# Fitting a minibinder to glycerophosphodiester phosphodiesterase

The starting design was a helical minibinder of 68 residues, resting its first and third helices and a loop against the target, glycerophosphodiester phosphodiesterase. All structures and binding outcomes here were computed, not measured.

Target: MSVRTIAHRGAWGDPAAGGPVENTVEAVQAAIAAGADMVEIDVRLTADGAPMLLHDDTLERIWGREEPIEELTRAQVRKLPSVAGQRIPDLAEVVELADGAGAQLMVDLPREAAGPVAHEAIRKLGALDGALFAGQTKALRAHSASARIALSWYQLEEPTEELLAERAPEFFNPHYRLLHADLADRMHARGLRVSVWTVDHPRDMAAAYAQGADAITSNRIADLVQVAAAVPAATEPIT

Starting binder: MREELEEIIRENPKELTKIMFKKFDENNGGQLDKEAIKELFEKVKKILPSLDDETIEEIVEILIEEFS

Structure prediction before any mutation:
Amino acid sequence: MSVRTIAHRGAWGDPAAGGPVENTVEAVQAAIAAGADMVEIDVRLTADGAPMLLHDDTLERIWGREEPIEELTRAQVRKLPSVAGQRIPDLAEVVELADGAGAQLMVDLPREAAGPVAHEAIRKLGALDGALFAGQTKALRAHSASARIALSWYQLEEPTEELLAERAPEFFNPHYRLLHADLADRMHARGLRVSVWTVDHPRDMAAAYAQGADAITSNRIADLVQVAAAVPAATEPIT
Amino acid sequence: MREELEEIIRENPKELTKIMFKKFDENNGGQLDKEAIKELFEKVKKILPSLDDETIEEIVEILIEEFS
């Protein structure tokens, strides 16, 4: 099945209004319920090497600690106060949830060190087929020839043929402002699919699909699912 | 409001995009710290010198959100 809609950090909202917190089991469940093809999560390592979900460089914005998660043990992270009953999950919890629901994950890697660790945790659960890795994926590729990779891209210059051969990605994954039809065509000609991030306005979502994006990552997953349903997939005839 | 600021950004797409990608790349794709945000503000102000500081701050916030 083609991936067209990706829920950025799950489907999250205002916790005071009962919304899920980003990068939690609750946000992943909400994204699956909203009909996302794939749920994007961010994985970092604790001081003792446990893969857990967090986007930011520190715990401060969401979890109230000034430290990076890399400076706390898993046990310390698990003792943090909840936010509206929600907590930082282990990667394994989210993988088991998604695999049990038949949903795919985009596993974003803010730092290289998390790649091999996340890969092995997912492999041990038998769930690699549903995992697409993004972000810092050089160490991951060195660790695993078979890992499914989205090459995250935010440079004005296109990736070199050498980089594409070394990384062997499934998706070219640029920031959406880099996308134009010629770029998408060149990547498709190399056998790559194209995903763009982070696109939150329906008009921009529709434009990205029209310019050749195969998949879109959004903070507005319900809107994205509606837009995607109205736009034919690039590999199928328009009817 | 927000739509008006997004329109200003669209009218200056080349230079603002270049600044954002350079700044984001200098931070290895990570979050911009306070020093990097201050530098971003000054670069945007040079491109849009007729706008007041409050408007420049709002534009910078929109640009940062798009790269988060």

On binder helix 1, F21 nestled among target Y154, L156, H175, R177 and L178, D25 hydrogen-bonded to target Q155, and R10 sat near another positive charge, target R203. The binder's loop residue Q31 met target D56 and D57. On helix 3, F67 leaned on target H175, while E66 made hydrogen bonds to target H175 and Y176 and a salt bridge to R177.

## The central patch and its edges

The first mutant combined F21L, E66Y, F67Y and S68R, and predicted affinity decreased relative to the starting design, the initial incumbent. It could not be placed reliably on the target. Losing the F21 ring or the E66 charge may have contributed, though the two final residues had changed too.

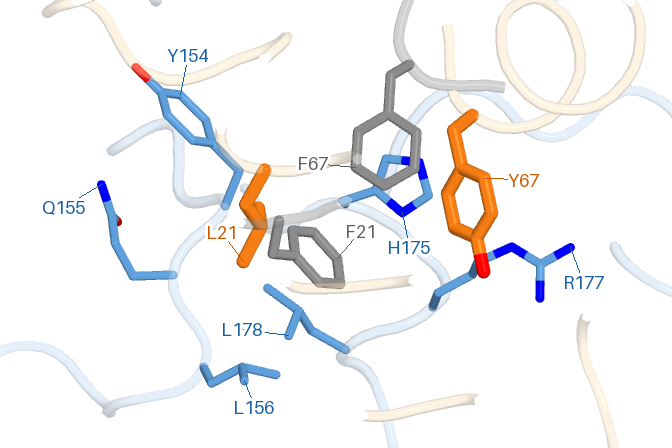
F21L and F67Y overlaid on the earlier pose, with old side chains gray, new ones orange, and target residues including Y154, L156 and H175 blue. The close-ups each come from a single predicted structure, whose polar contacts are dashed; the text goes by what most predictions agree on, which may be fewer bonds.

Built from the same incumbent, the R10K, F24L, G29L and F67R mutant was the weaker predicted binder. Lysine kept the positive charge near target R203, while arginine replaced the ring against target H175. Binder F24, on helix 1, and G29, in the loop, had only grazed target Y154. No dependable pose emerged.

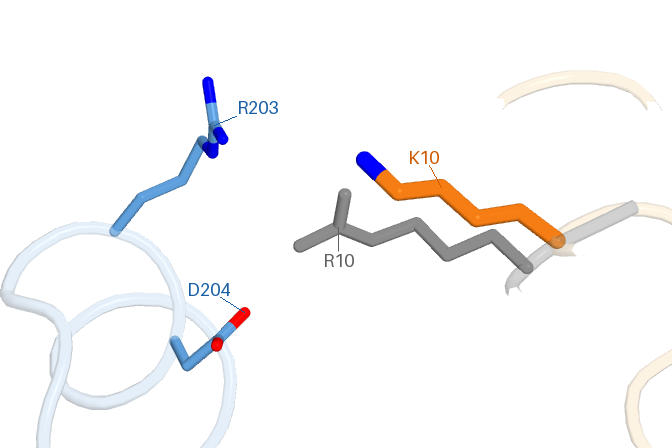
R10K overlaid on the earlier pose, beside target R203 and D204.

Carrying F24K and Q31A, the binder was expected to be weaker than the incumbent. Its placement was uncertain, but alanine plausibly lacked the reach that let Q31 lie against target D56 and hydrogen-bond to the D57 backbone.

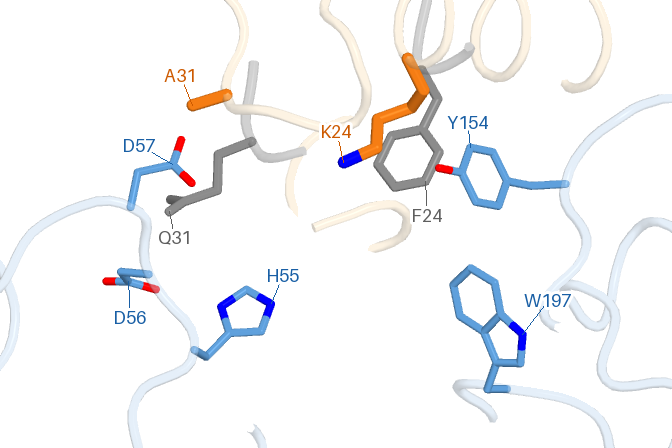
Q31A and F24K with target D56, D57 and Y154.

Following R10K, F21H, N28I and F67E, modelled affinity fell below the incumbent's. Both phenylalanines touching target H175 became polar, perhaps weakening the packing there. The binder's loop residue N28 had merely brushed target Q136 and Y154. The new contacts could not be established.

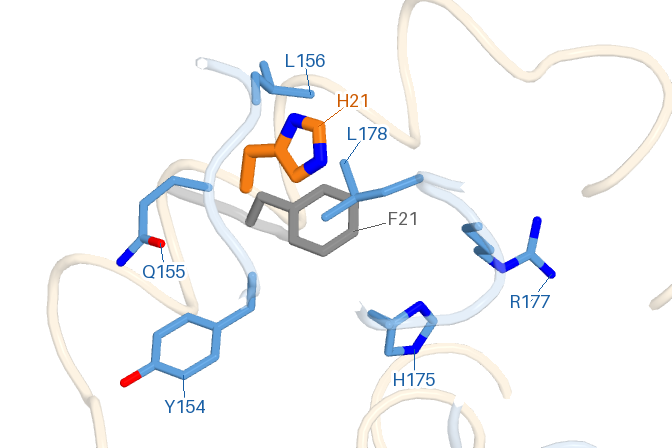
F21H overlaid on the earlier pose, among target Y154, L156, H175 and L178.

The N28D and E66Y mutant was also computed to bind more weakly than the incumbent, and it found no clear position. A neutral tyrosine could not reproduce the salt bridge to target R177, which offered one explanation.

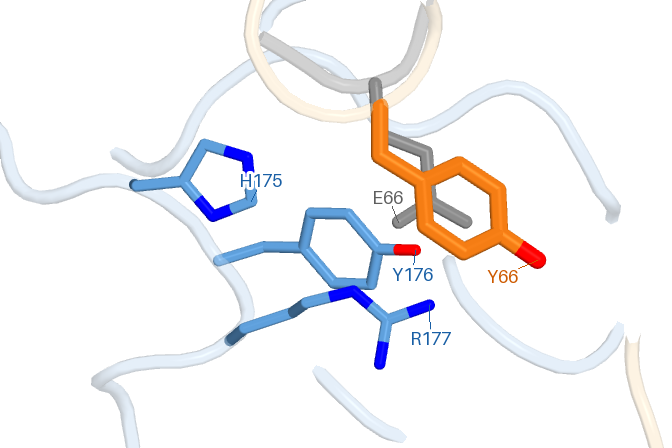
E66Y overlaid on the earlier pose, with target H175, Y176 and R177.

With I9A, R10N, K18E and E66R, the design was predicted to trail the incumbent. On helix 1, I9 and K18 had made only glancing contact with target R177 and L156, respectively. Reversing the E66 charge beside R177 seemed a likelier cause, although there was no trustworthy pose to check.

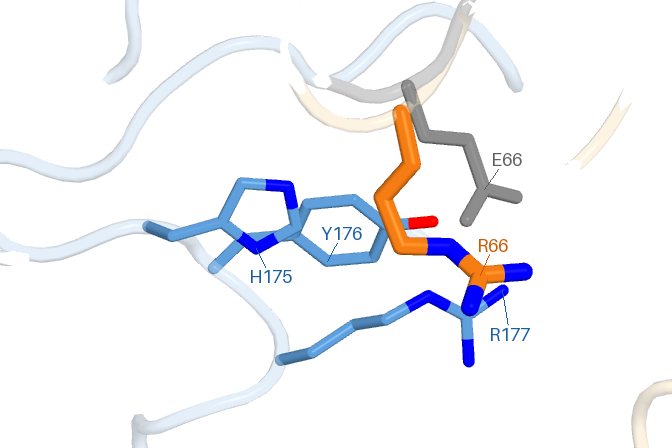
E66R overlaid on the earlier pose, with target H175, Y176 and R177.

## Around target Y154, L156 and H175

After T17V and F21L, both on helix 1, computed affinity decreased against the incumbent. Binder T17 had scarcely reached target R177, whereas F21 had covered a broad patch. Leucine may have fitted that patch differently, but the binding geometry was unresolved.

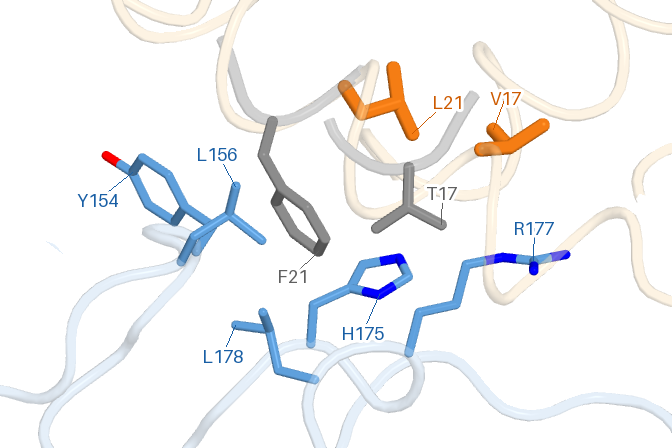
F21L and T17V overlaid on the earlier pose, near target L156, H175 and R177.

A mutant combining L5A, F24L, E61K and F67W was a weaker predicted binder than the incumbent. Neither L5 on helix 1 nor E61 on helix 3 had consistently touched the target, while F67W enlarged the ring that had faced target H175. With no reliable pose, the contacts did not explain the loss.

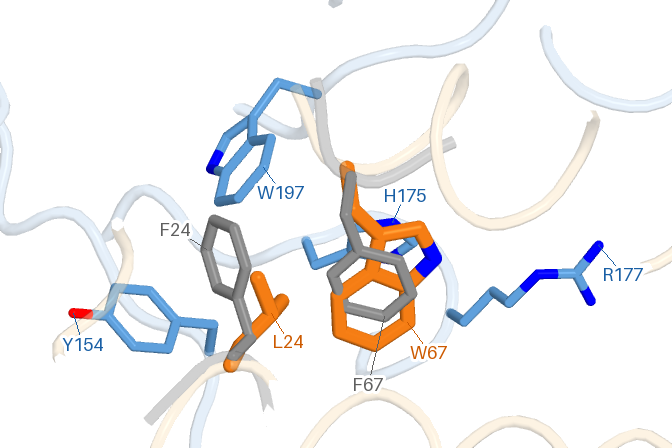
F67W and F24L with target Y154, H175, R177 and W197.

Carrying F21L and F24M, the binder was expected to hold less tightly than the incumbent. Two rings near target Y154 became aliphatic chains. Hydrophobicity alone apparently did not suffice, though where the replacements sat was unclear.

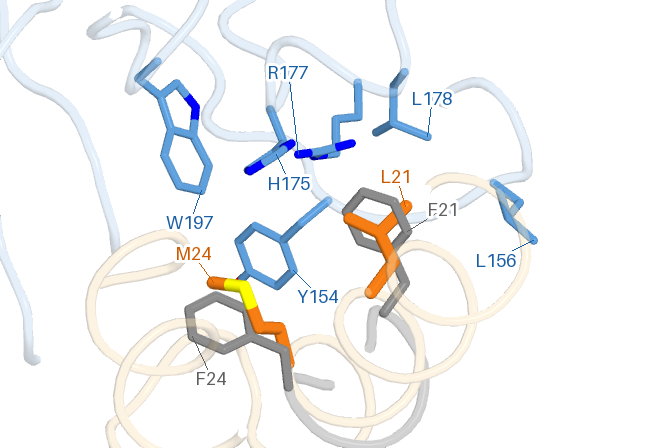
F21L and F24M with target Y154, L156, H175 and W197.

Predicted affinity also dropped from the incumbent's following K18R and F21V. The first mutation kept a positive charge near target L156, and the second shrank a central packing residue. Lost surface contact was a possible cause, but the mutant had no convincing placement.

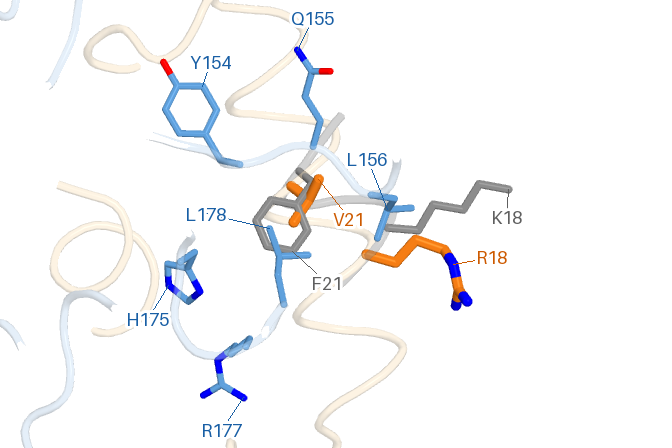
F21V and K18R with target Y154, Q155, L156 and H175.

The F21N and D25R mutant was modelled as weaker than the incumbent, again without a settled pose. It made a hydrophobic packing residue polar and replaced the acid bonded to target Q155 with a long, positive side chain. Either could have hurt.

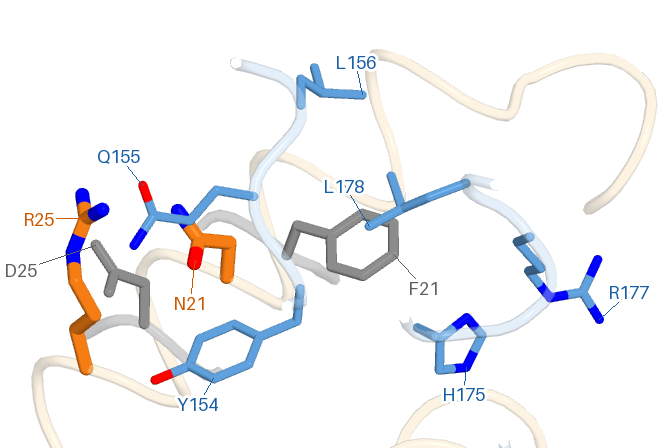
F21N and D25R with target Y154, Q155 and L156.

Carrying F21V, D33N, K43L and F67W, the binder was predicted to be stronger than the incumbent. V21 covered a smaller patch than phenylalanine had, touching target Q155 and L156. W67 kept the packing against target H175, added a hydrogen bond to it and reached target Y154, as suited a larger ring with an NH group. Binder E65, on helix 3, came near a like charge, target D200.

Positions 33, in the binder's loop, and 43, on helix 2, made no lasting target contact before or after. Since F21V and F67W had each appeared in a losing mutant, the gain seemed to depend on the combination. All four mutations passed into the new incumbent.

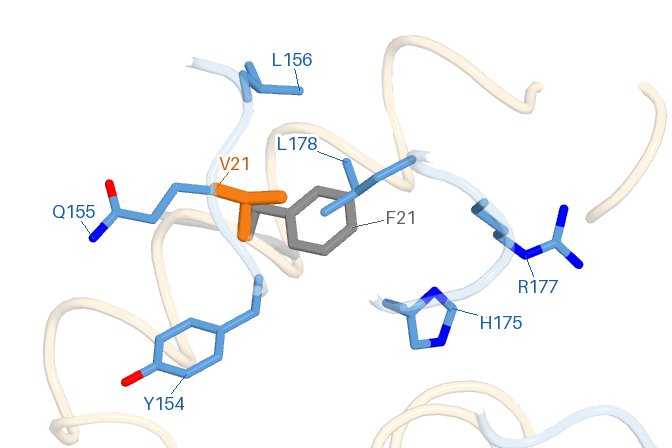
F21V with target Y154, Q155, L156 and H175.

## From target R177 to the H201 edge

Following P13E and F24K, predicted affinity increased greatly over the incumbent's. On helix 1, P13 had lacked a steady partner, but E13 lay against target R177 and formed a salt bridge with it. Removing proline may also have steadied the helix. K24 packed against target Y154, which F24 had only skimmed, and lysine's long, positive side chain can suit an aromatic ring. Binder S68 also gained a hydrogen bond to target R9.

Both mutations were kept. Their contributions could not be separated, and F24K had earlier lost alongside Q31A.

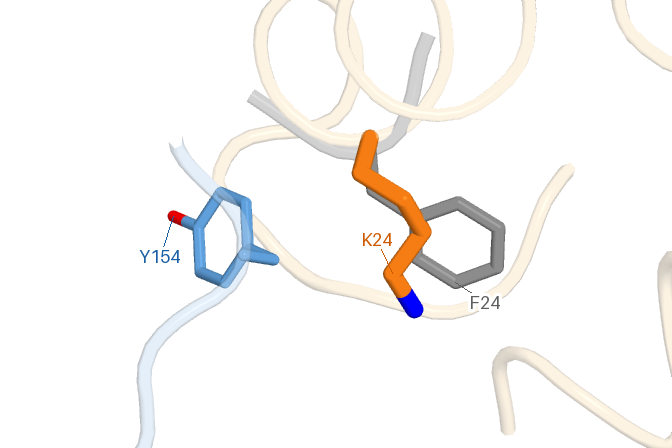
F24K beside target Y154.

Built from this new incumbent, the E3A, E13P, Q31S and E66I mutant was by far the weaker predicted binder. It removed both acids paired with target R177, probably a costly change, and shortened the loop side chain that met target D56 and D57. Binder E3, on helix 1, had hardly touched target H201. No reliable arrangement remained.

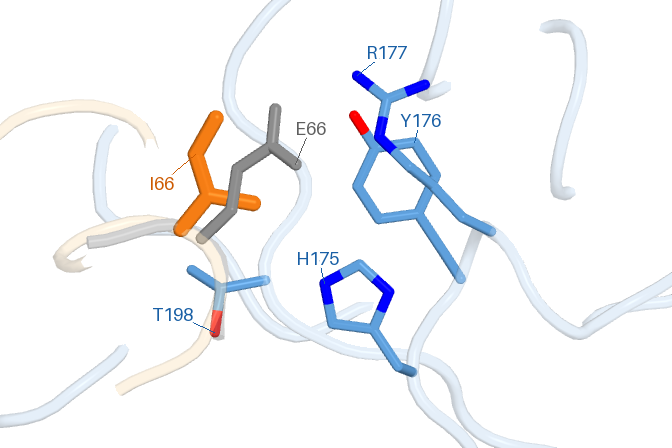
E66I overlaid on the earlier pose, with target H175, Y176, R177 and T198.

With E6Y and I19V, both on helix 1, the binder was expected to be far stronger than the incumbent. E6 had just brushed target H201, whereas Y6 packed against it, and binder E3 now both packed and hydrogen-bonded there. Position 19 had no regular target contact with either side chain. The aromatic contact was the more visible explanation, but an internal effect of V19 could not be excluded. Both joined the incumbent.

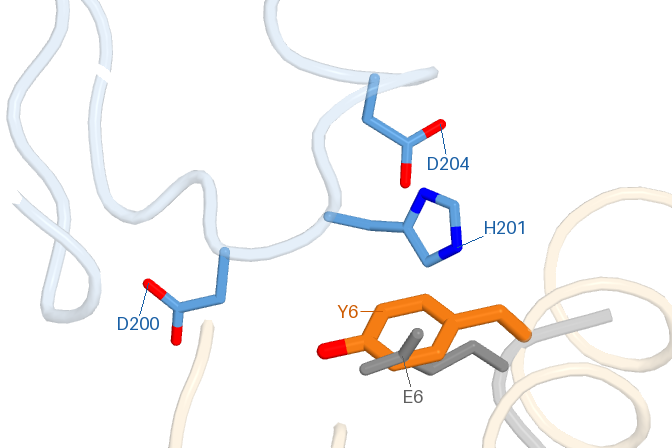
E6Y with target D200, H201 and D204.

Following R10I and E66L, modelled affinity fell far below that incumbent's. Despite their like charges, binder R10 had by now packed against target R203, while hydrogen-bonding to H201 and forming a salt bridge with D204. Isoleucine made only faint contacts.

L66 retained the backbone hydrogen bonds to target H175 and T198, but lost the Y176 contacts and the R177 salt bridge. New packing, of L66 on target D200 and W67 on target Y154, apparently could not replace those polar interactions. Neither mutation was kept.

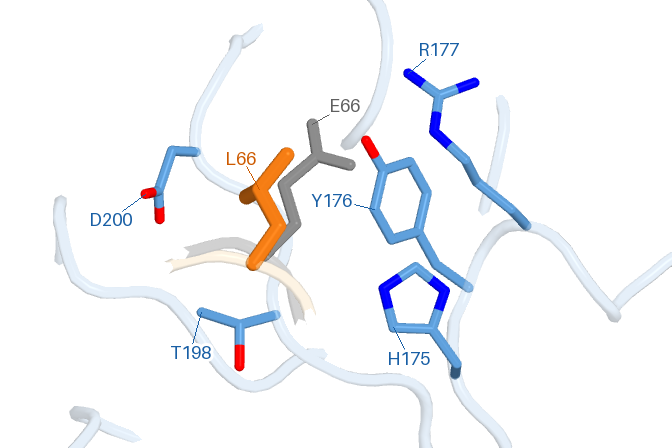
E66L with target H175, Y176, R177, T198 and D200.

## The whole interface

The best design carried E6Y, P13E, I19V, F21V, F24K, D33N, K43L and F67W. It was predicted to bind far better than the start, with a confidently modelled interface.

Final binder: MREELYEIIRENEKELTKVMVKKKDENNGGQLNKEAIKELFELVKKILPSLDDETIEEIVEILIEEWS

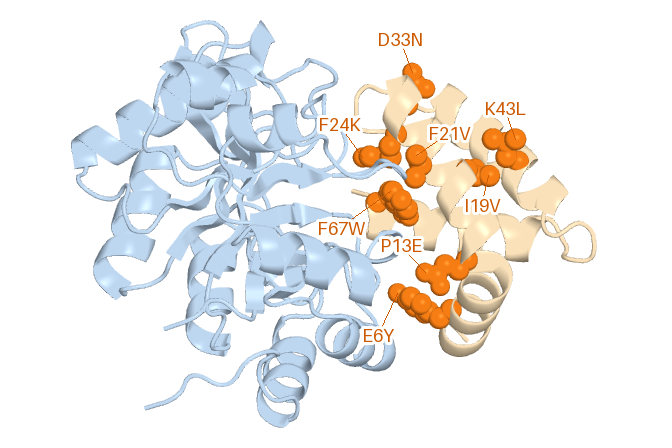
The final complex, with the target pale blue, the binder pale orange and side chains changed from the start as orange spheres.

The predictions favored glutamates at binder positions 13 and 66 around target R177, with E66 also engaging target Y176. At target H201, they favored E3, an aromatic Y6 and R10, whose charge also paired with target D204. In the center, the preferred combination placed a compact V21 on target L156, a long K24 on Y154 and a hydrogen-bonding W67 ring on H175. Polar Q31 and S68 reached target D57 and R9, respectively.

These preferences came from grouped mutations, so none was established alone. Still, every mutant that replaced binder R10, Q31 or E66 fared worse. The predictions argued against shortening Q31, removing or reversing the E66 charge, and trading salt bridges for hydrophobic side chains.